Reading a Nanobody Interface on an Archaeal RNase P Protein

The target is ribonuclease P protein component 4 from Euryarchaeota, a protein subunit of the enzyme that trims the leading end of precursor transfer RNAs. The sequence used may be one domain of it.

Target sequence: MAKQRIERLFELAEQEFREHPERSDIYIHLARRIGMRHNVRIPRELKRRMCRHCYSYLVPGGNARVRLRGEYVAVTCLSCKKLMRYPYGQKKAI

The binder is a nanobody, a single antibody domain that meets its target mainly through three loops, CDR1, CDR2 and CDR3. Residues in both chains are numbered sequentially along the sequences shown, so the numbers do not follow an antibody scheme.

Starting nanobody: QVQLQESGGGLVQAGGSLKLSCTASGLTLLIQIMGWFRQIARKKREFVASIYSFSGRTNYLDSVKGRFIISRDDAKNTLYLQMNSLKPEDTAVYYCAAIRHGGSYDDPEKYAYWGQGTQVTVSS

Predicted complex (target, then binder):
């Protein structure tokens, strides 16, 4: 139940971003609180859709700049200006 | 709507300390960033410090880094600015401000809500 609610909140964050971007951040905050309260890990692919530094919901081309570099994806949060690097094609990933 | 009210300004000698407060009321749950700006007469408002509501991440103007500490009490909807080792150059009107969403932490044009300001005067 908690995992399904977390996934639903990320779906809502994506749907609402264009018209009501402040709601997207609230949905992410709620998803994080649900995960913490119930000891449920947010899936890695969803976790990468938020800034690790300021916790803004990130949309490429909107508030995030994404560049593909060799073996990693570089994501810049345009709100807090921090860069996040996510390994691409890392063999230890399932 | 969000209303912001600053307090804690005053006159202090160089090397002294002040703690500014900013009480927020209204629809405060939707604020992404709160910050402090300062304005010396007839100049542009200068970014001083910011804090993100959800992450707690802070940013500072380089010239105040290490001397000023921004913090927030979520239960009281109150933002603080602890100002230590004050210099005459810190003399200004200090404004509390908030971003609901959008832009970057240091751009005053992206802040939708502003307090009325509190005067800080640092004498030599």
């Amino acid at each position: 139940m908690a995992k399904q609610r977390i996934e639903r909140l990320f779906e809502l964050a994506e749907q609402e971003f264009r018209e009501h971007p402040e709601r997207s951040d609230i949905y992410i905050h709620l998803a994080r609180r649900i995960g913490m309260r119930h000891n449920v890990r947010i899936p890695r692919e969803l976790k990468r859709r938020m800034c690790r530094h300021c916790y803004s919901y990130l949309v490429p081309g909107g508030n995030a700049r994404v560049r593909l570099r060799g073996e990693y994806v570089a994501v810049t949060c345009l709100s807090c200006k921090k860069l996040m690097r996510y390994p691409y094609g890392q063999k230890k990933a399932i | 709507q969000v209303q912001l009210q600053e307090s804690g300004g005053g006159l202090v000698q160089a090397g002294g300390s002040l703690k500014l407060s900013c009480t927020a009321s209204g629809l405060t749950l939707l604020i992404q960033i709160m910050g402090w700006f300062r304005q010396i007469a007839r100049k542009k408002r200068e970014f001083v410090a910011s804090i993100y509501s959800f992450s707690g991440r802070t940013n500072y103007l380089d010239s105040v880094k290490g001397r000023f500490i921004i913090s927030r009490d979520d239960a009281k909807n109150t933002l603080y600015l602890q100002m230590n080792s004050l210099k005459p150059e810190d003399t200004a009107v200090y404004y509390c401000a908030a971003i609901r969403h959008g832009g970057s932490y240091d751009d005053p044009e992206k802040y939708a809500y502003w307090g009325q300001g509190t005067q800080v005067t640092v004498s030599s």

The site on the target has two faces. One is helical and polar, with the acids E22 and D25, the bases H29, R32 and R33, and the less polar F17, P21, I26 and M36. The other is made of loops and a strand: H53, C54, Y55, S56 and N63, then L78, S79, C80, K81 and K82.

In the starting model, CDR1 reaches the site through Q32, which hydrogen-bonds to D25 and S56. In CDR2, Y52 packs on C54 and C80 and hydrogen-bonds to S79 and C80, F54 lies against D25 and H29, S55 touches C54 and Y55, and R57 packs on H53 and K82. In CDR3, R100 and H101 meet the helical face, while S104, Y105 and D106 meet S79, C80 and K81.

Every structure and every outcome here is computed; nothing was measured, and whether any of these nanobodies binds is unknown. Each mutant is compared with the reference, the best design so far, which starts as the nanobody above.

Trial 1. The mutant carries one substitution in CDR3, Y to I at position 105. It comes out far behind the reference in the prediction, so the reference stays. Y105 packs on the target's C80 and K81. The model settles on no reliable placement for the mutant, so its new contacts cannot be read. Isoleucine is greasy but has no aromatic ring, and losing that flat surface may be what costs the contact.

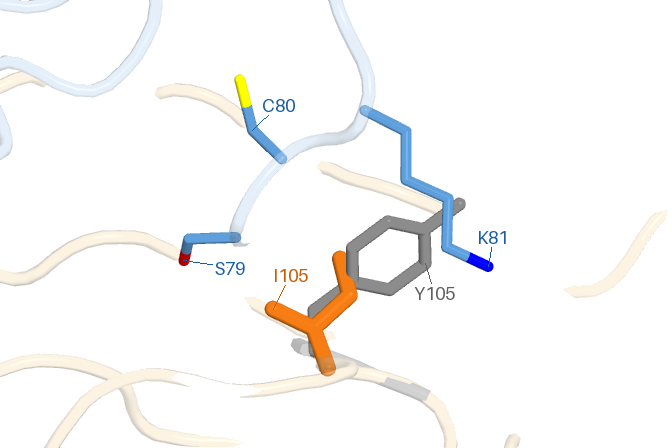
Y to I at position 105, with the old side chain in gray, the new one in orange and target residues S79, C80 and K81 in blue; the mutant is laid onto the earlier design's pose. Here and below, any dashes link polar atoms that lie close in one sampled model; the text follows the consensus of the predictions, so the two can differ.

Trial 2. The same position now takes the largest aromatic side chain, Y to W at position 105. Predicted affinity decreases sharply, and the reference is kept. The tyrosine's packing on C80 and K81 is again replaced by an arrangement too uncertain to interpret. Tryptophan keeps aromaticity, so a ring alone does not seem to be enough; its greater bulk may not fit here.

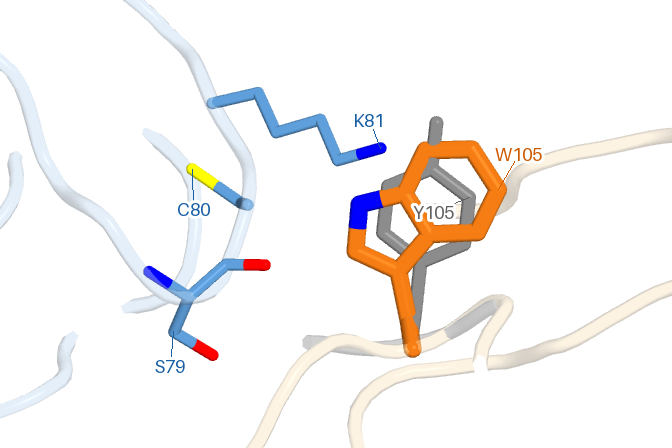
Y to W at position 105, laid onto the earlier design's pose, with target residues S79, C80 and K81.

Trial 3. In CDR1, the substitution is L to T at position 29. The modelled interaction gets stronger, and this mutant becomes the reference. L29 has no steady contact with the target, and T29 comes only marginally near I26. The contacts therefore do not explain the gain. Threonine is more polar than leucine, which may suit an exposed loop position better, but that is a guess about the nanobody and not a reading of the interface.

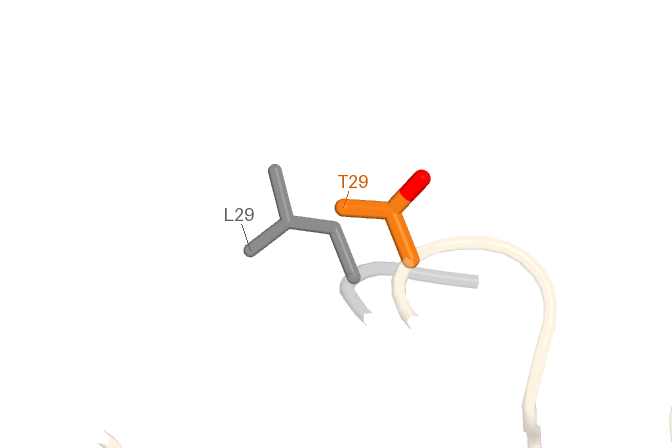
L to T at position 29, where no target residue is close enough to be drawn.

Trial 4. Three substitutions arrive together, each introducing a tyrosine: L to Y at position 30 in CDR1, F to Y at position 54 in CDR2, and H to Y at position 101 in CDR3. The mutant is predicted to strengthen binding and becomes the new reference. L30 touches only E22, whereas Y30 spreads over E22, D25, I26 and H29 and hydrogen-bonds to D25. F54 packs on D25, I26 and H29; Y54 shifts towards H29, R32, R33 and Y55, with hydrogen bonds to R32 and the backbone of H29. H101 packs on F17, P21 and E22; Y101 keeps the last two and hydrogen-bonds to N63. The packing of R100 on E22 is lost. Tyrosine offers both a ring and a hydroxyl, which plausibly suits this mixed surface, but the trial cannot say which substitution matters most.

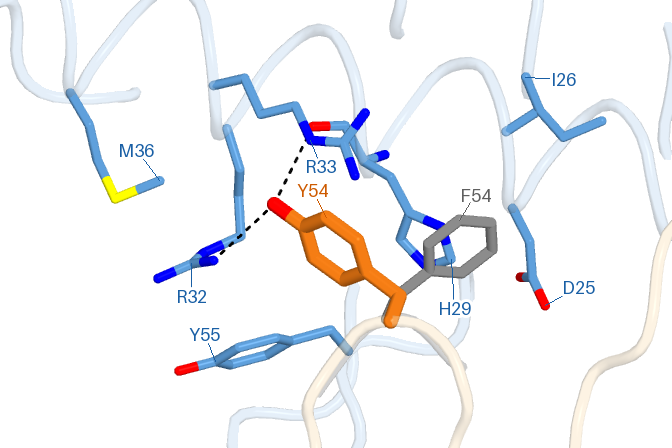
F to Y at position 54, with target residues D25, I26, H29, R32, R33, M36 and Y55.

Trial 5. This mutant combines Y to R at position 54 and R to H at position 57, both in CDR2, with Y to F at position 105 in CDR3. It falls far behind in the prediction, and the reference is unchanged. Y54 contacts H29, R32, R33 and Y55; R57 packs on H53 and K82, close to the lysine's like charge; Y105 packs on C80 and K81 and pairs with S79, backbone to backbone. None of the replacements has a dependable position in the model. Placing R54 beside R32 and R33 invites charge repulsion, a likely contributor, though the three effects cannot be separated.

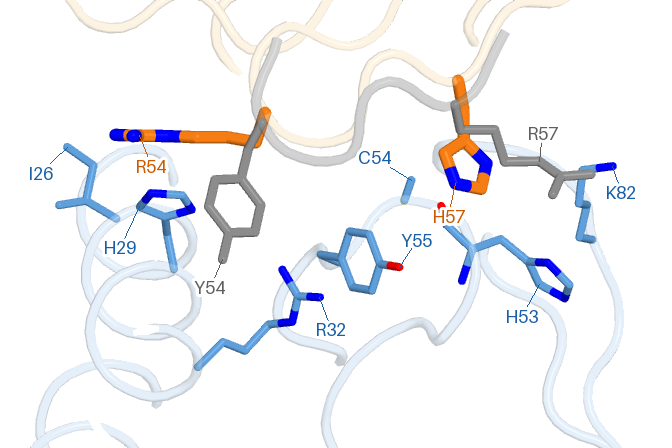
Y to R at position 54 and R to H at position 57, with target residues I26, H29, R32, H53, C54, Y55 and K82.

Trial 6. Here CDR2 changes alone, R to S at position 57. Predicted affinity is essentially unchanged, and the reference is retained. R57 packs on H53 and K82; the much smaller S57 only grazes H53 and C54. Serine gives up packing but also removes a positive charge from the neighbourhood of K82, and the two effects may roughly cancel.

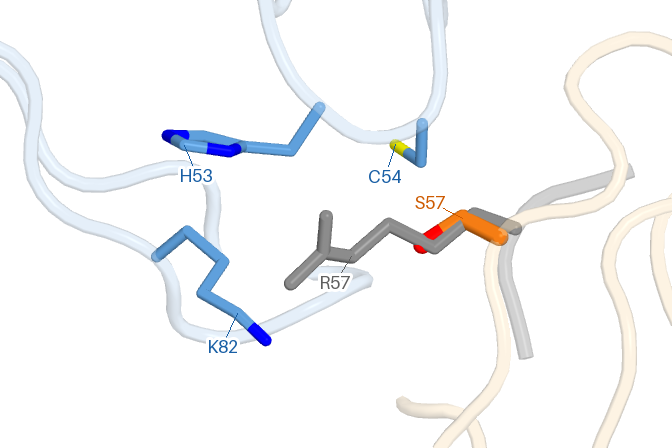
R to S at position 57, with target residues H53, C54 and K82.

Trial 7. The substitution is Y to V at position 105, in CDR3. The modelled interaction gets much weaker, and the reference holds. The tyrosine's ring covers C80 and K81 while its backbone bonds to that of S79. With valine, the model offers no trustworthy set of contacts. Valine is small and has no ring, so it probably cannot cover the same surface.

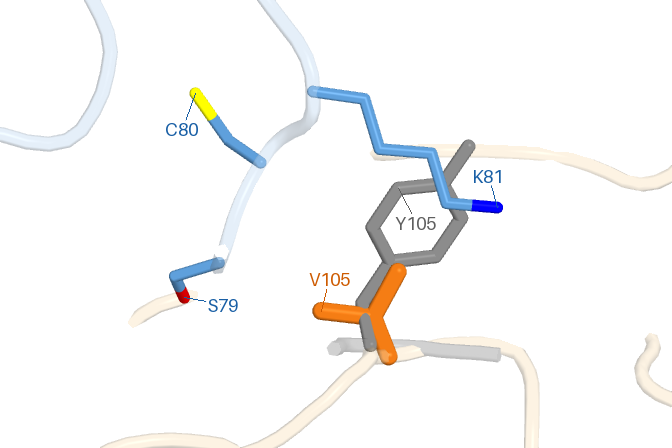
Y to V at position 105, laid onto the earlier design's pose, with target residues S79, C80 and K81.

Trial 8. In CDR2, the mutant replaces S to P at position 55. It is predicted to weaken binding by a wide margin, leaving the reference in place. The side chain of S55 hydrogen-bonds to the backbone of C54, and the residue also packs on C54 and Y55. The proline mutant has no well-defined interface in the model. Proline's side chain has no polar group to replace the serine hydroxyl, and its rigid ring may also disturb the loop.

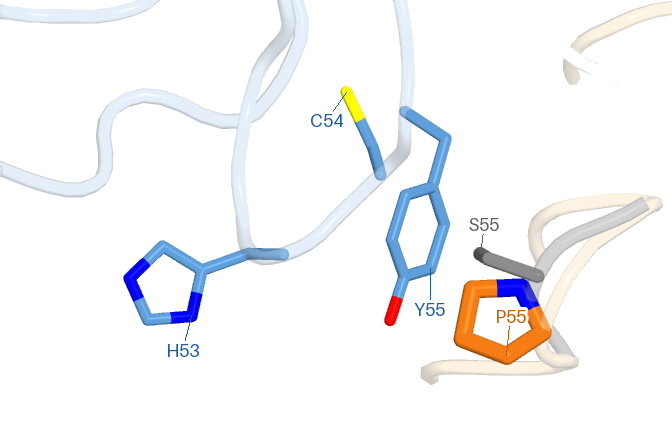
S to P at position 55, with target residues H53, C54 and Y55.

Trial 9. Three substitutions are made at once: Y to R at position 52 in CDR2, and Y to E at position 101 and S to Y at position 104 in CDR3. The mutant ranks far below the reference, which is kept. Y52 packs on C54 and C80 and hydrogen-bonds to S79 and C80; Y101 packs on P21 and E22 and bonds to N63; the S104 side chain bonds to the backbone of S79. The replacements cannot be placed with any certainty. E101 would bring a negative charge near E22, an unfavourable pairing, but no single substitution can be held responsible.

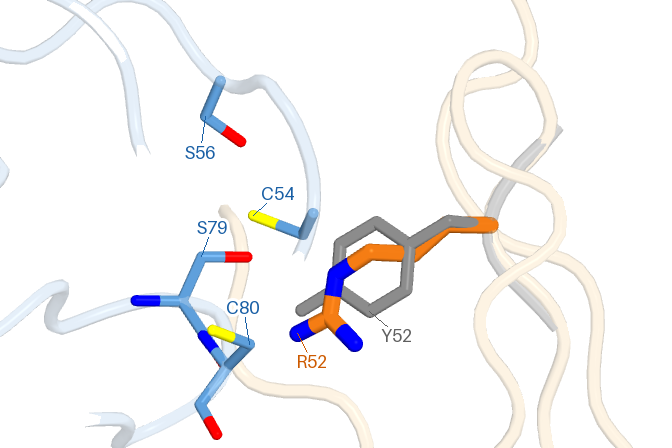
Y to R at position 52, laid onto the earlier design's pose, with target residues C54, S56, S79 and C80.

Trial 10. The next mutant joins Y to Q at position 30 in CDR1 with Y to L at position 54 and S to N at position 55 in CDR2. Predicted affinity decreases greatly, and the reference carries on. Y30 lies over E22, D25, I26 and H29 and bonds to D25; Y54 reaches H29, R32, R33 and Y55; S55 sits against C54 and Y55. What takes their place is unclear in the model. Two aromatic rings disappear together, which may well matter, but the share of each substitution is unknown.

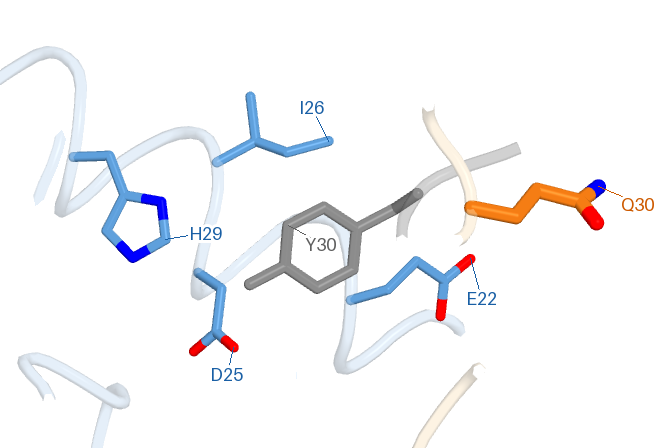
Y to Q at position 30, laid onto the earlier design's pose, with target residues E22, D25, I26 and H29.

Trial 11. Position 55 in CDR2 is changed by itself, S to I. The mutant comes out far behind in the prediction, so the reference does not move. S55 makes a side-chain hydrogen bond to the backbone of C54 and packs on C54 and Y55. No firm contacts can be assigned to I55. Isoleucine is bulkier than serine and cannot form that hydrogen bond, a plausible reason for the loss.

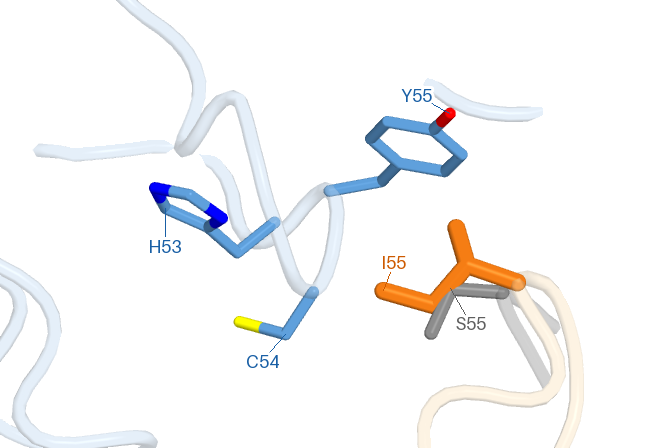
S to I at position 55, laid onto the earlier design's pose, with target residues H53, C54 and Y55.

Trial 12. The substitution is R to Y at position 57, in CDR2. The modelled interaction gets stronger, and this mutant is the new reference. R57 packs on H53 and K82 with its charge close to the lysine's; Y57 still packs on both and adds C54 and C80. An uncharged aromatic ring probably gains surface here while avoiding the like charge.

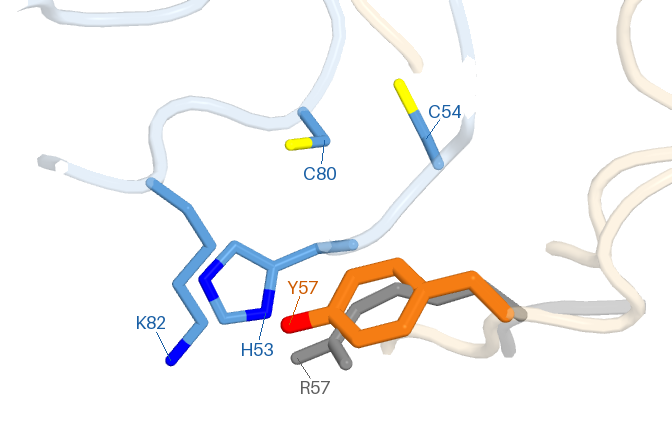
R to Y at position 57, with target residues H53, C54, C80 and K82.

Trial 13. In CDR2, Y to F at position 54 removes a single hydroxyl group. The prediction barely separates the mutant from the reference, which stays. Y54 bonds to R32 and the backbone of H29 and packs on H29, R32, R33 and Y55; F54 keeps only the packing on H29. The contact list shrinks noticeably without a matching penalty, so the hydroxyl's polar contacts, at the edge of a charged patch, may contribute little.

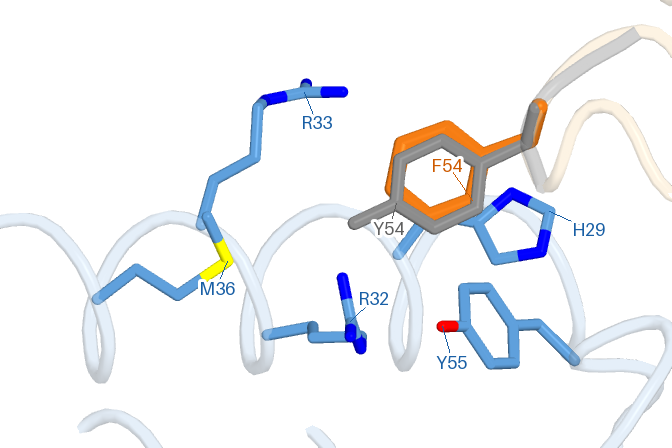
Y to F at position 54, with target residues H29, R32, R33, M36 and Y55.

Trial 14. The change is Q to N at position 32, in CDR1. It is predicted to weaken binding severely, and the reference remains. Q32 hydrogen-bonds to D25 and S56, while N32 makes only slight contact with D25. Nearby, Y30 loses its hydrogen bond to D25 and its packing on H29, and Y54 loses its bond to R32. Asparagine has the same amide on a shorter side chain, so reach is the likely problem.

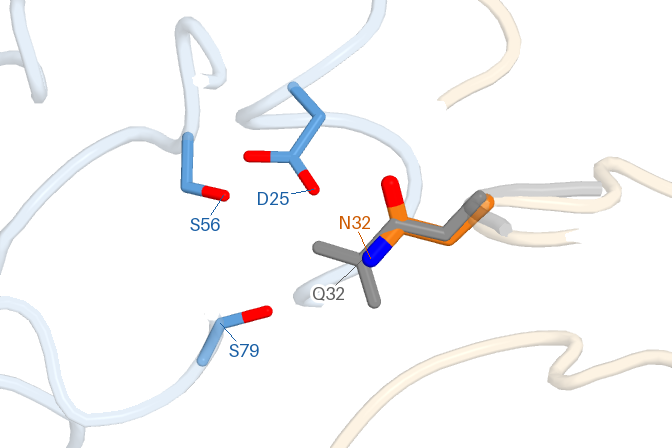
Q to N at position 32, with target residues D25, S56 and S79.

Trial 15. In CDR3, the mutant carries R to L at position 100. Predicted affinity drops by a large amount, and the reference is kept. R100 forms a salt bridge with E22, which L100 scarcely meets. Y101 gains packing on F17, but Y30 loses its hydrogen bond to D25 and its packing on D25 and H29. Leucine has no charge to offer the glutamate, which probably explains much of the loss.

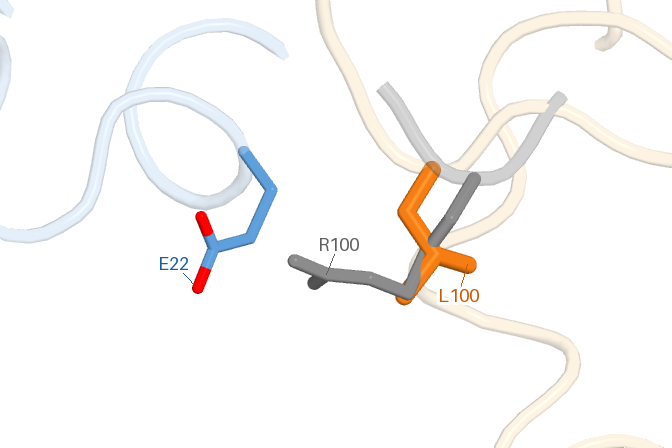
R to L at position 100, with target residue E22.

Trial 16. The substitution is Y to L at position 52, in CDR2. The mutant finishes far behind the reference in the prediction and is not carried forward. Y52 packs on C54 and C80 and hydrogen-bonds to the side chain of S79 and to the backbone of S79 and C80. The leucine mutant gives no clear picture of what replaces these contacts. Leucine can pack but cannot hydrogen-bond through its side chain, so the missing polar contacts are a reasonable explanation.

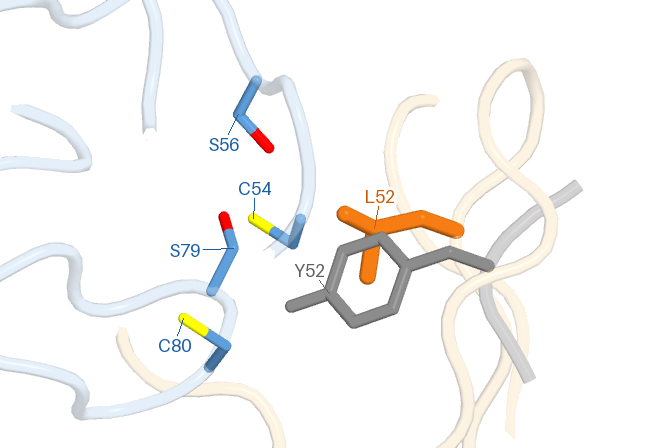
Y to L at position 52, with target residues C54, S56, S79 and C80.

Trial 17. Position 32 in CDR1 is tried once more, now Q to T. The modelled interaction gets much weaker, and the reference stands. Q32 bonds to D25 and S56; T32 packs on E22 instead. Y54 gains I26 and Y101 gains F17, yet Y30 loses its hydrogen bond to D25 and its packing on D25 and H29. Threonine is polar but short, and probably cannot span to the glutamine's two partners.

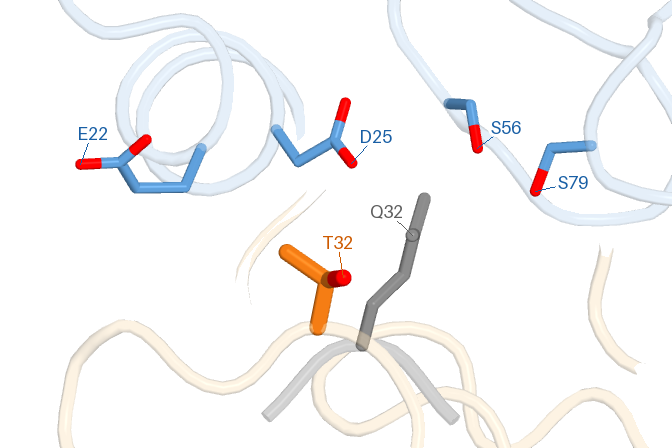
Q to T at position 32, with target residues E22, D25, S56 and S79.

The best design overall is therefore the mutant from trial 12. It differs from the starting nanobody by T29, Y30, Y54, Y57 and Y101, and its predicted binding is far stronger than the start's.

Final nanobody: QVQLQESGGGLVQAGGSLKLSCTASGLTTYIQIMGWFRQIARKKREFVASIYSYSGYTNYLDSVKGRFIISRDDAKNTLYLQMNSLKPEDTAVYYCAAIRYGGSYDDPEKYAYWGQGTQVTVSS

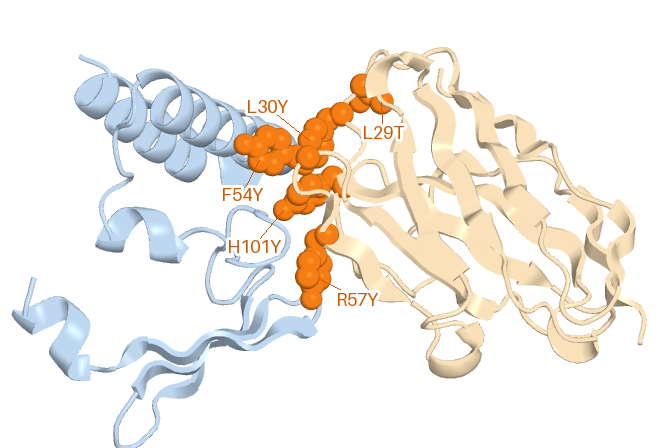
The whole final complex, with the target in pale blue, the binder in pale orange and the side chains that differ from the start as orange spheres.

What this target wants from a binder, as far as the predictions go, is aromatic residues set among a few exact polar contacts. On the loop and strand face, the predictions favor tyrosine at binder position 105, over C80 and K81: isoleucine, valine and tryptophan each fare far worse alone, while phenylalanine was tried only in company and remains unresolved. Position 52 also favors tyrosine, which combines packing on C54 and C80 with hydrogen bonds; leucine alone is heavily penalised. Position 55 favors a small side chain that can hydrogen-bond, since proline and isoleucine both do badly. Position 57 is more tolerant: arginine and serine are about equal, and an uncharged aromatic ring does better beside K82.

On the helical face, position 32 favors glutamine, long enough to reach both D25 and S56; the shorter asparagine and threonine are both strongly disfavored. Position 100 favors a positive charge facing E22. Position 54 accepts tyrosine or phenylalanine about equally. Tyrosines at positions 30 and 101 belong to a successful combination, but neither was isolated, so their individual worth is unproven. The same caution covers S104, changed only alongside others, and D106, whose salt bridge with K81 was never tested.

The things to avoid follow from this: swapping the tyrosines at 52 and 105 for aliphatic side chains, shortening Q32, and removing the charge at 100. Adding positive charge near R32 and R33, or negative charge near E22, also looks unwise on chemical grounds, though here both appeared only within failed combinations. Finally, T29 is a reminder that a predicted gain can come without any visible contact to account for it.